Researcher: The target is thiamine-phosphate synthase.

Target sequence: MRTLADRLRLYVIPDPAQGYGRPMAEQARLALEGGAGAIQLRHKEASSRDLYEEALEFRKLCRLHGALFIVNDRLDIALAAGADGVHLGAEDLSVAVVRRLAPKDFIIGATARTPEAAVEAEKTGADYLGVGAVFPTRSKKGTRVIGPEGLREVVQAVSLPCVAIGGITVEGVPEILRTGASGVAVIGAVAGASDIRAATMNFMRKLHVT

Starting minibinder: MPLTEEQRELLAANGYSEEDIEFYNELLSEADSDGGSEEDERHRARFAAVLAAAKNDPSFFKYFLRR

A model of the two together, with the target as the first chain:
Amino acid sequence: MRTLADRLRLYVIPDPAQGYGRPMAEQARLALEGGAGAIQLRHKEASSRDLYEEALEFRKLCRLHGALFIVNDRLDIALAAGADGVHLGAEDLSVAVVRRLAPKDFIIGATARTPEAAVEAEKTGADYLGVGAVFPTRSKKGTRVIGPEGLREVVQAVSLPCVAIGGITVEGVPEILRTGASGVAVIGAVAGASDIRAATMNFMRKLHVT
Amino acid sequence: MPLTEEQRELLAANGYSEEDIEFYNELLSEADSDGGSEEDERHRARFAAVLAAAKNDPSFFKYFLRR
Repeated sequence: MRTLADRLRLYVIPDPAQGYGRPMAEQARLALEGGAGAIQLRHKEASSRDLYEEALEFRKLCRLHGALFIVNDRLDIALAAGADGVHLGAEDLSVAVVRRLAPKDFIIGATARTPEAAVEAEKTGADYLGVGAVFPTRSKKGTRVIGPEGLREVVQAVSLPCVAIGGITVEGVPEILRTGASGVAVIGAVAGASDIRAATMNFMRKLHVT
Repeated sequence: MPLTEEQRELLAANGYSEEDIEFYNELLSEADSDGGSEEDERHRARFAAVLAAAKNDPSFFKYFLRR
């Protein structure tokens, strides 16, 4: 059985604004075929009905490939669609509240940009952290860039798996892994590629060699 | 199980659109679930239980909706 850290080695987030017109479910399928161990459904502009329908498709795809399926922000959709877990941004949603409401085995990811935030998320029940932005990126507006050293500080502060996010390229993977991060999360580097499967395979090769 | 009027009012008061409320009502109703799996029923039941628990603390709804 794959560990959570192993599944988080390559965490792909499809993007409704990219993908050459491909539906997000097709982006997810191609990423899973390329070896992604985790997929996040993030579609902030979707209606609740559309998001639920997408979540059902993602669940099916992820189960077929033995990959982790996480829904961004929407605990209600994650529970109703049977996702493996939810990812919580740094803003309003409390890890402690979600832990209390969610099933015992439900996976809770949380964003952390500082060691203090990381320690608090671990204490209140997060199962993994998304740590970034490590490099400059257009995928998240207004995000502070913490660099590889900022990533290292967060990784060293907790025992949870940490997934680096923000501006990560295949070339940057070795530096990320040297911090002790368990893996990388990517949006545009995969979703924006003309050949999503191949782009995903390139990340996986680098993550396995390094 | 359809949403009660109390539940509908609670959702509306916490920023759910009428479209969202009708979606949740459909999701929780058993009608025409001929093709639903036992697993899907368990997930919907889990969602319904969380909704019932949040009834007594409306602040939980701001954490369910995307912000």

Modeller: All structures and binding outcomes here are model predictions, so experiments might show something different.

Researcher: The first variant changes binder Phe47 to Leu, Phe60 to Pro and Tyr63 to Trp. On the target, Phe47 packs against Asp76 and Ala80, Phe60 against Arg100 and Leu101, and Tyr63 against Leu93. Does this improve binding?

Modeller: No, it is predicted to be roughly neutral, so the starting design remains the incumbent. Leu47 keeps the same partners, Pro60 only grazes the target, and Trp63 adds target Asp92. Gains and losses may cancel.

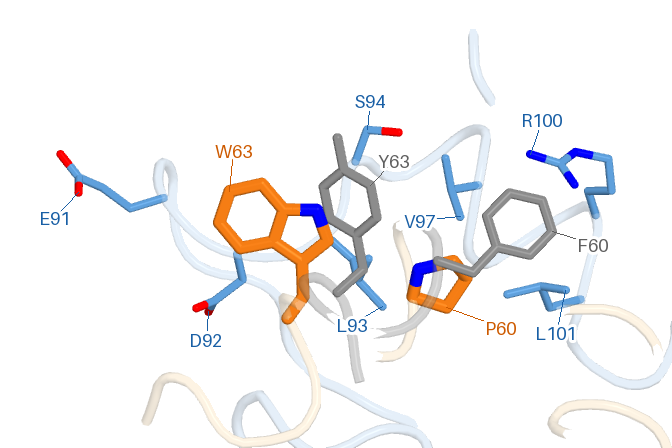
Tyr63 to Trp and Phe60 to Pro near target Asp92, Leu93 and Leu101, with old side chains gray, new ones orange and target residues blue. In every panel, a dashed line is a polar contact in that particular model; the description keeps to bonds found in a majority of the models.

Researcher: Next come Phe23 to Asn, Leu27 to Ala and Arg46 to Gln. Phe23 lies against target Ser48, Arg49 and Tyr52, Leu27 against Tyr52, and Arg46 against Pro103. How does this variant rank?

Modeller: Far below the incumbent in predicted binding, with no reliable docking. Removing both hydrophobic partners of target Tyr52 is a plausible cause, though no single edit can be blamed.

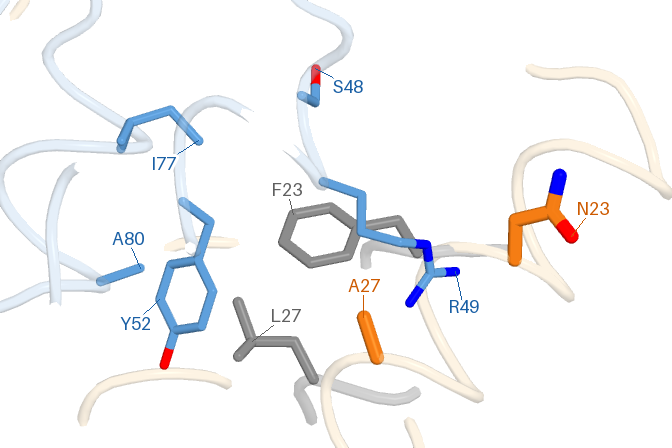
Phe23 to Asn and Leu27 to Ala, overlaid on the earlier pose near target Ser48, Arg49 and Tyr52.

Researcher: Consider Val50 to Phe, Phe60 to Val and Phe64 to Tyr. Val50 touches target Leu79 and Leu101, Phe60 touches Arg100 and Leu101, and Phe64 touches Leu75 and Asp76. Is binding more or less avid?

Modeller: More avid, by prediction, and all three edits enter the incumbent. Phe50 now reaches target Leu75 and Asp76 too, while Val60 sits against Leu93 and Leu101. Tyr64 packs against target Arg74, Asp76 and Leu93 and hydrogen-bonds to the Leu75 backbone. Fuller coverage of these leucines and the new bond probably help, but the credit cannot be divided.

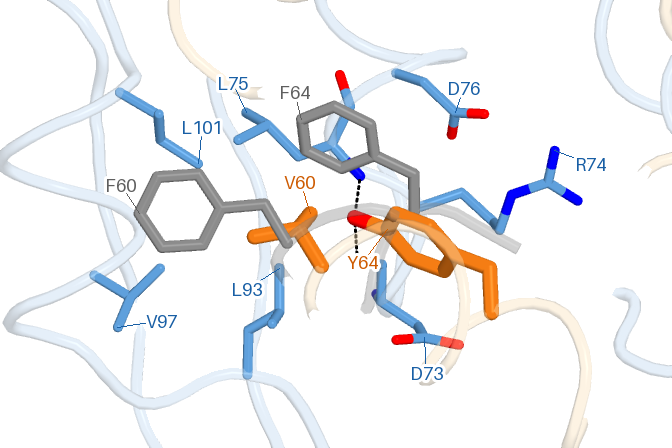
Phe64 to Tyr and Phe60 to Val near target Leu75, Asp76 and Leu93, with the old binder overlaid on the new pose.

Researcher: Now Glu26 to Gly, Leu27 to Gln and Ala53 to Leu. Glu26 forms a salt bridge with target Arg49, Leu27 rests on Tyr52, and Ala53 skims Leu101. Is that bad news for binding?

Modeller: Yes, predicted binding suffers badly, and no convincing complex emerges. The edits remove a charge partner, make a hydrophobic contact polar and put flexible glycine in a helix, any of which could matter.

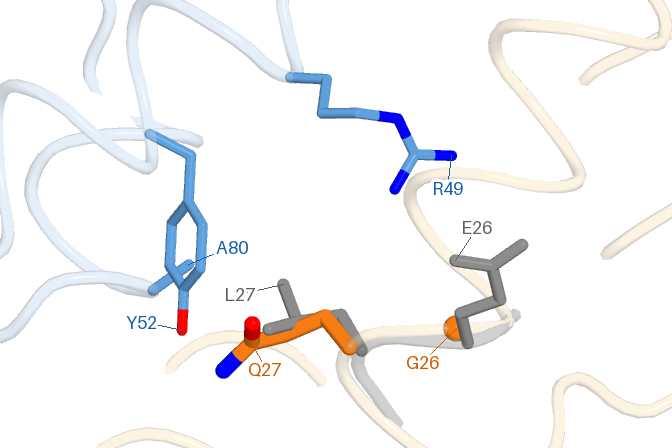
Leu27 to Gln and Glu26 to Gly, overlaid on the earlier pose near target Arg49 and Tyr52.

Researcher: Binder Tyr24 hydrogen-bonds to target Arg74 and Asp76. What would you anticipate from Tyr24 to His?

Modeller: A decline in predicted binding. His24 keeps the bond to target Asp76 but loses Arg74, perhaps because the shorter side chain cannot reach both.

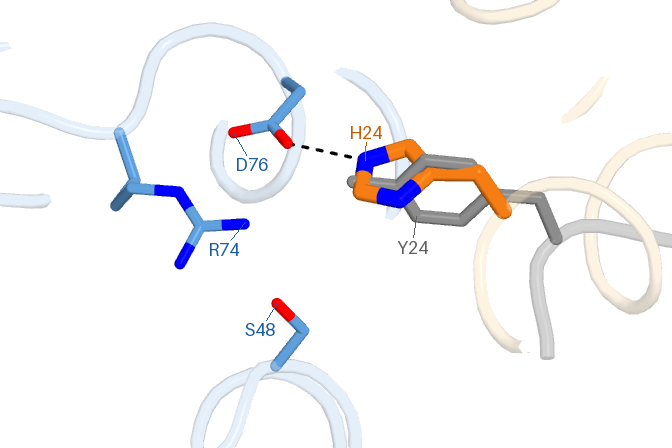
Tyr24 to His beside target Arg74 and Asp76.

Researcher: Take Leu27 to Lys, where the leucine packs against target Tyr52. Is the variant expected to keep, gain or lose binding?

Modeller: It is expected to lose binding. Lys27 still touches target Tyr52 and forms a salt bridge with Glu53. However, despite some new packing elsewhere, binder Asp20 and Phe23 lose target Ser48, and binder Glu26 loses Arg49. The new charge pair seems not to repay that disturbance.

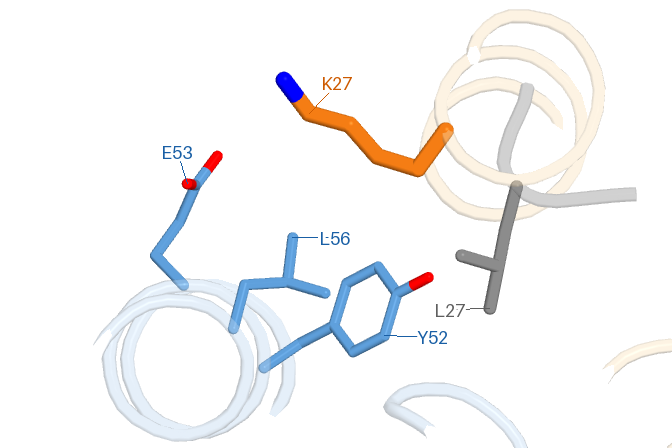
Leu27 to Lys near target Tyr52 and Glu53, with the old binder overlaid on the new pose.

Researcher: Next are Glu26 to Leu, Arg46 to Tyr and Ala54 to Ile. Glu26 pairs with target Arg49, Arg46 touches Pro103 and pairs with Asp105, and Ala54 has no steady contact. Do these improve binding?

Modeller: No, they make predicted binding worse. Leu26 hardly meets target Arg49, Tyr46 packs against Leu79 and Pro103, and Ile54 finds no steady partner. Binder Val60 also loses target Leu101. Giving up both salt bridges is a likely cost, though the edits are not separated.

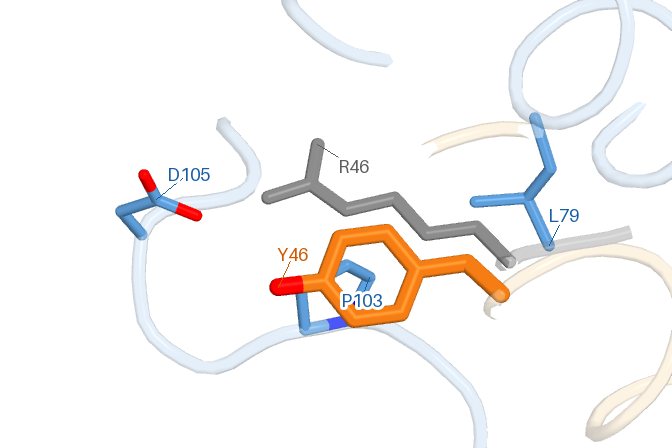
Arg46 to Tyr near target Leu79, Pro103 and Asp105.

Researcher: Where does Phe23 to Lys rank, replacing the ring that lies against target Ser48, Arg49 and Tyr52?

Modeller: Far below the incumbent, as modelled, with no dependable pose. Lysine removes a broad hydrophobic face and brings positive charge near target Arg49. Together with the Asn23 variant, this suggests the site needs nonpolar bulk.

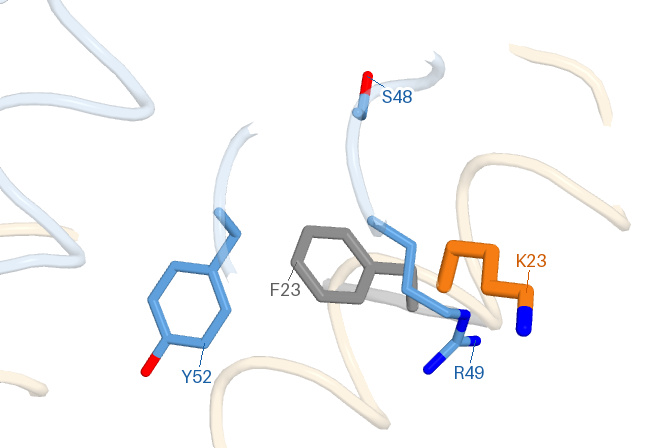
Phe23 to Lys, overlaid on the earlier pose near target Ser48, Arg49 and Tyr52.

Researcher: Binder Phe47 packs against target Asp76 and Ala80. Does Phe47 to Tyr bind more or less avidly?

Modeller: Less avidly, the predictions say. Tyr47 has the same partners, so the contacts do not explain it. The added hydroxyl may be costly to bury.

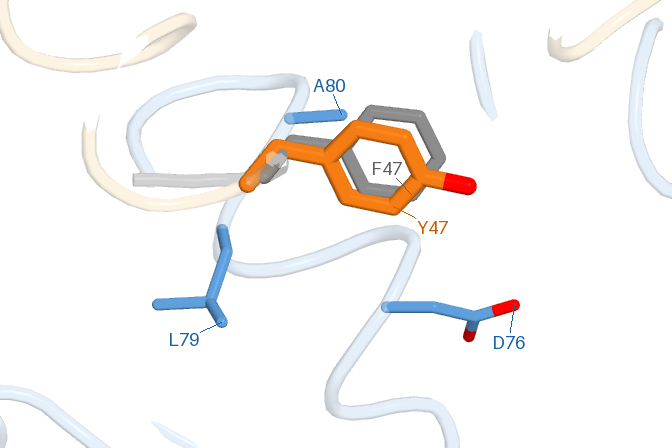
Phe47 to Tyr near target Asp76, Leu79 and Ala80.

Researcher: Is Tyr24 to Glu bad news, at the position that hydrogen-bonds to target Arg74 and Asp76?

Modeller: Yes, predicted binding falls sharply, and the binder cannot be placed with confidence. Glutamate probably repels target Asp76, to which both tyrosine and histidine can donate a hydrogen bond.

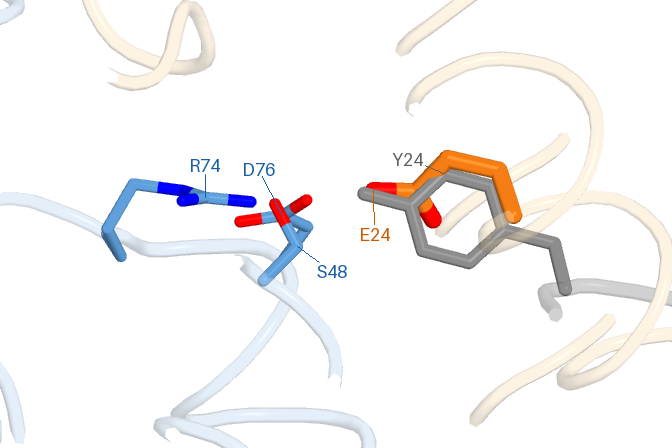
Tyr24 to Glu near target Ser48, Arg74 and Asp76.

Researcher: What would you anticipate from Phe47 to Val, again replacing the ring against target Asp76 and Ala80?

Modeller: A predicted decline. Val47 touches target Leu79 and Ala80 but loses Asp76, although binder Phe23 and Tyr24 gain some packing. Valine may be too short: leucine keeps both original contacts in the earlier, neutral combination.

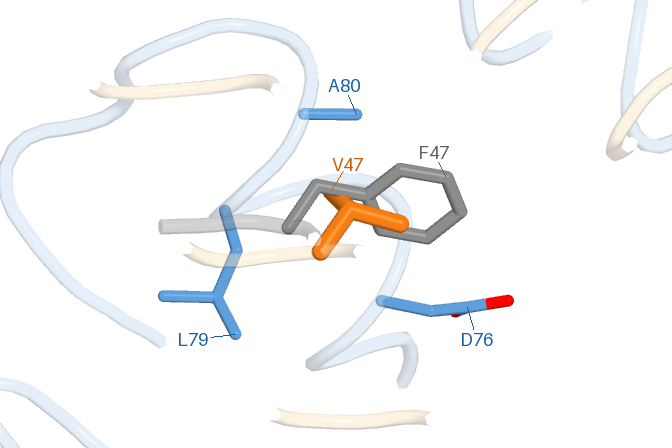
Phe47 to Val near target Asp76, Leu79 and Ala80.

Researcher: Binder His43 hydrogen-bonds to target Arg59 and touches Gly82. Should His43 to Asn keep, gain or lose binding?

Modeller: It is expected to gain binding, and becomes the incumbent. Asn43 keeps only target Gly82, and binder Asp20 loses its bond to target Ser48. Yet binder Phe23, Tyr24 and Leu27 gain packing against target Ile77, Asp76 and Ala80, respectively. The smaller side chain may let their helix settle closer.

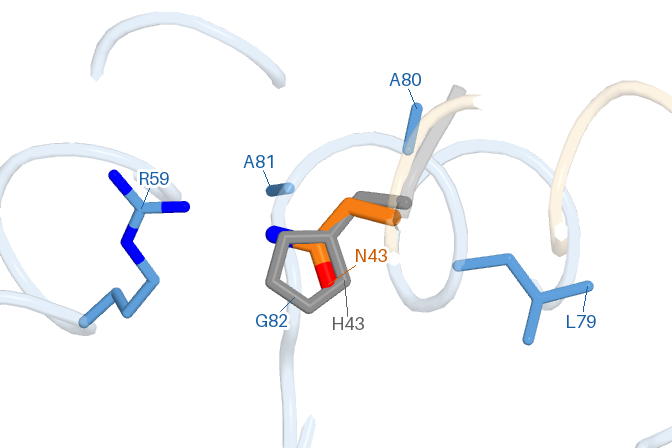
His43 to Asn near target Arg59 and Gly82.

Researcher: Binder Gly35 sits in a loop with no steady target contact. Does Gly35 to Asp improve binding?

Modeller: Yes, in the prediction, and it is carried forward. Asp35 has no steady partner either, so direct contacts give no explanation. A steadier loop or longer-range attraction to target Arg59 is possible.

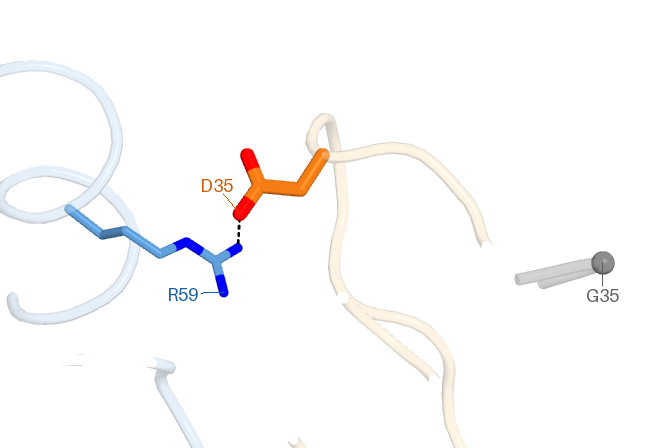
Gly35 to Asp and target Arg59, with the old binder overlaid on the new pose.

Researcher: In the incumbent, Tyr63 packs against target Asp92 and Leu93, and hydrogen-bonds to Asp92 and the backbone from Glu91 to Leu93. How does Tyr63 to Gly rank?

Modeller: Below the incumbent in predicted binding. Gly63 only brushes target Leu93, and binder Leu27 loses target Ala80, though binder Asp20 regains its bond. Losing the ring probably uncovers this target loop, and glycine may loosen the binder's helix.

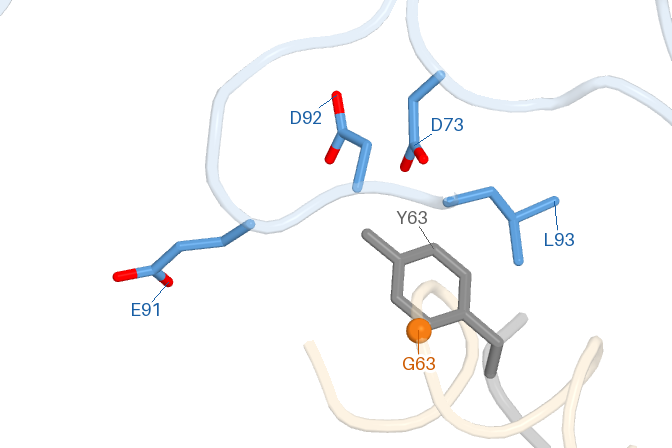
Tyr63 to Gly near target Glu91, Asp92 and Leu93.

Researcher: And Tyr63 to His, replacing the same contacts with target Glu91, Asp92 and Leu93: more or less avid?

Modeller: More avid, as computed, so it becomes the incumbent. His63 still packs against target Asp92 and Leu93, but trades the old hydrogen bonds for one to Asp73, which binder Tyr64 now touches too. Binder Arg67 loses a salt bridge with target Asp92 but escapes the like charge of Lys44. A compact polar ring seems to suit this acidic spot.

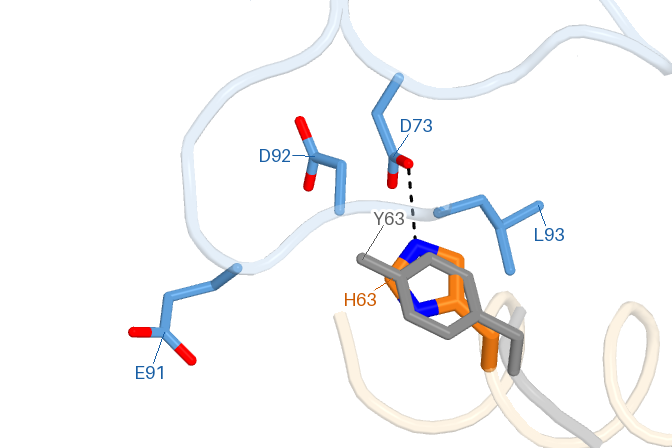
Tyr63 to His near target Asp73, Asp92 and Leu93.

Researcher: Which design is best overall?

Modeller: That one, with predicted binding far better than the start. It carries Asp35, Asn43, Phe50, Val60, His63 and Tyr64.

Final sequence: MPLTEEQRELLAANGYSEEDIEFYNELLSEADSDDGSEEDERNRARFAAFLAAAKNDPSVFKHYLRR

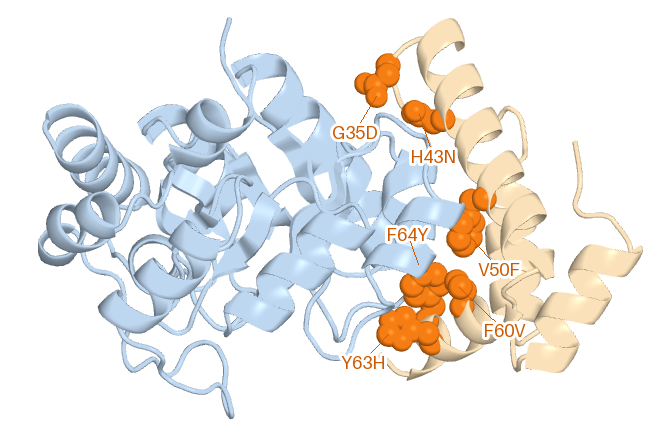
The final complex, with the target pale blue, the binder pale orange and side chains that differ from the start as orange spheres.

Researcher: What does this target want from a binder?

Modeller: The predictions favor hydrophobic side chains at binder positions 23 and 27 against target Tyr52, and phenylalanine at 47 over target Asp76 and Ala80. Phe50, Val60 and Tyr64 are favored as a set on the target's leucine-rich surface.

They also favor hydrogen-bonding rings near target aspartates: binder Tyr24 at Asp76 and His63 at Asp73. Around these, binder Glu26 pairs with target Arg49, Glu39 with Arg59 and Arg63, Arg46 with Asp105, and Asp57 with Arg100, though none of these bridges is tested alone. Binder Asn43 and Asp35 appear to help indirectly.

They disfavor polar or charged replacements at binder positions 23 and 27, histidine and especially glutamate at 24, tyrosine or valine at 47, and glycine at 63.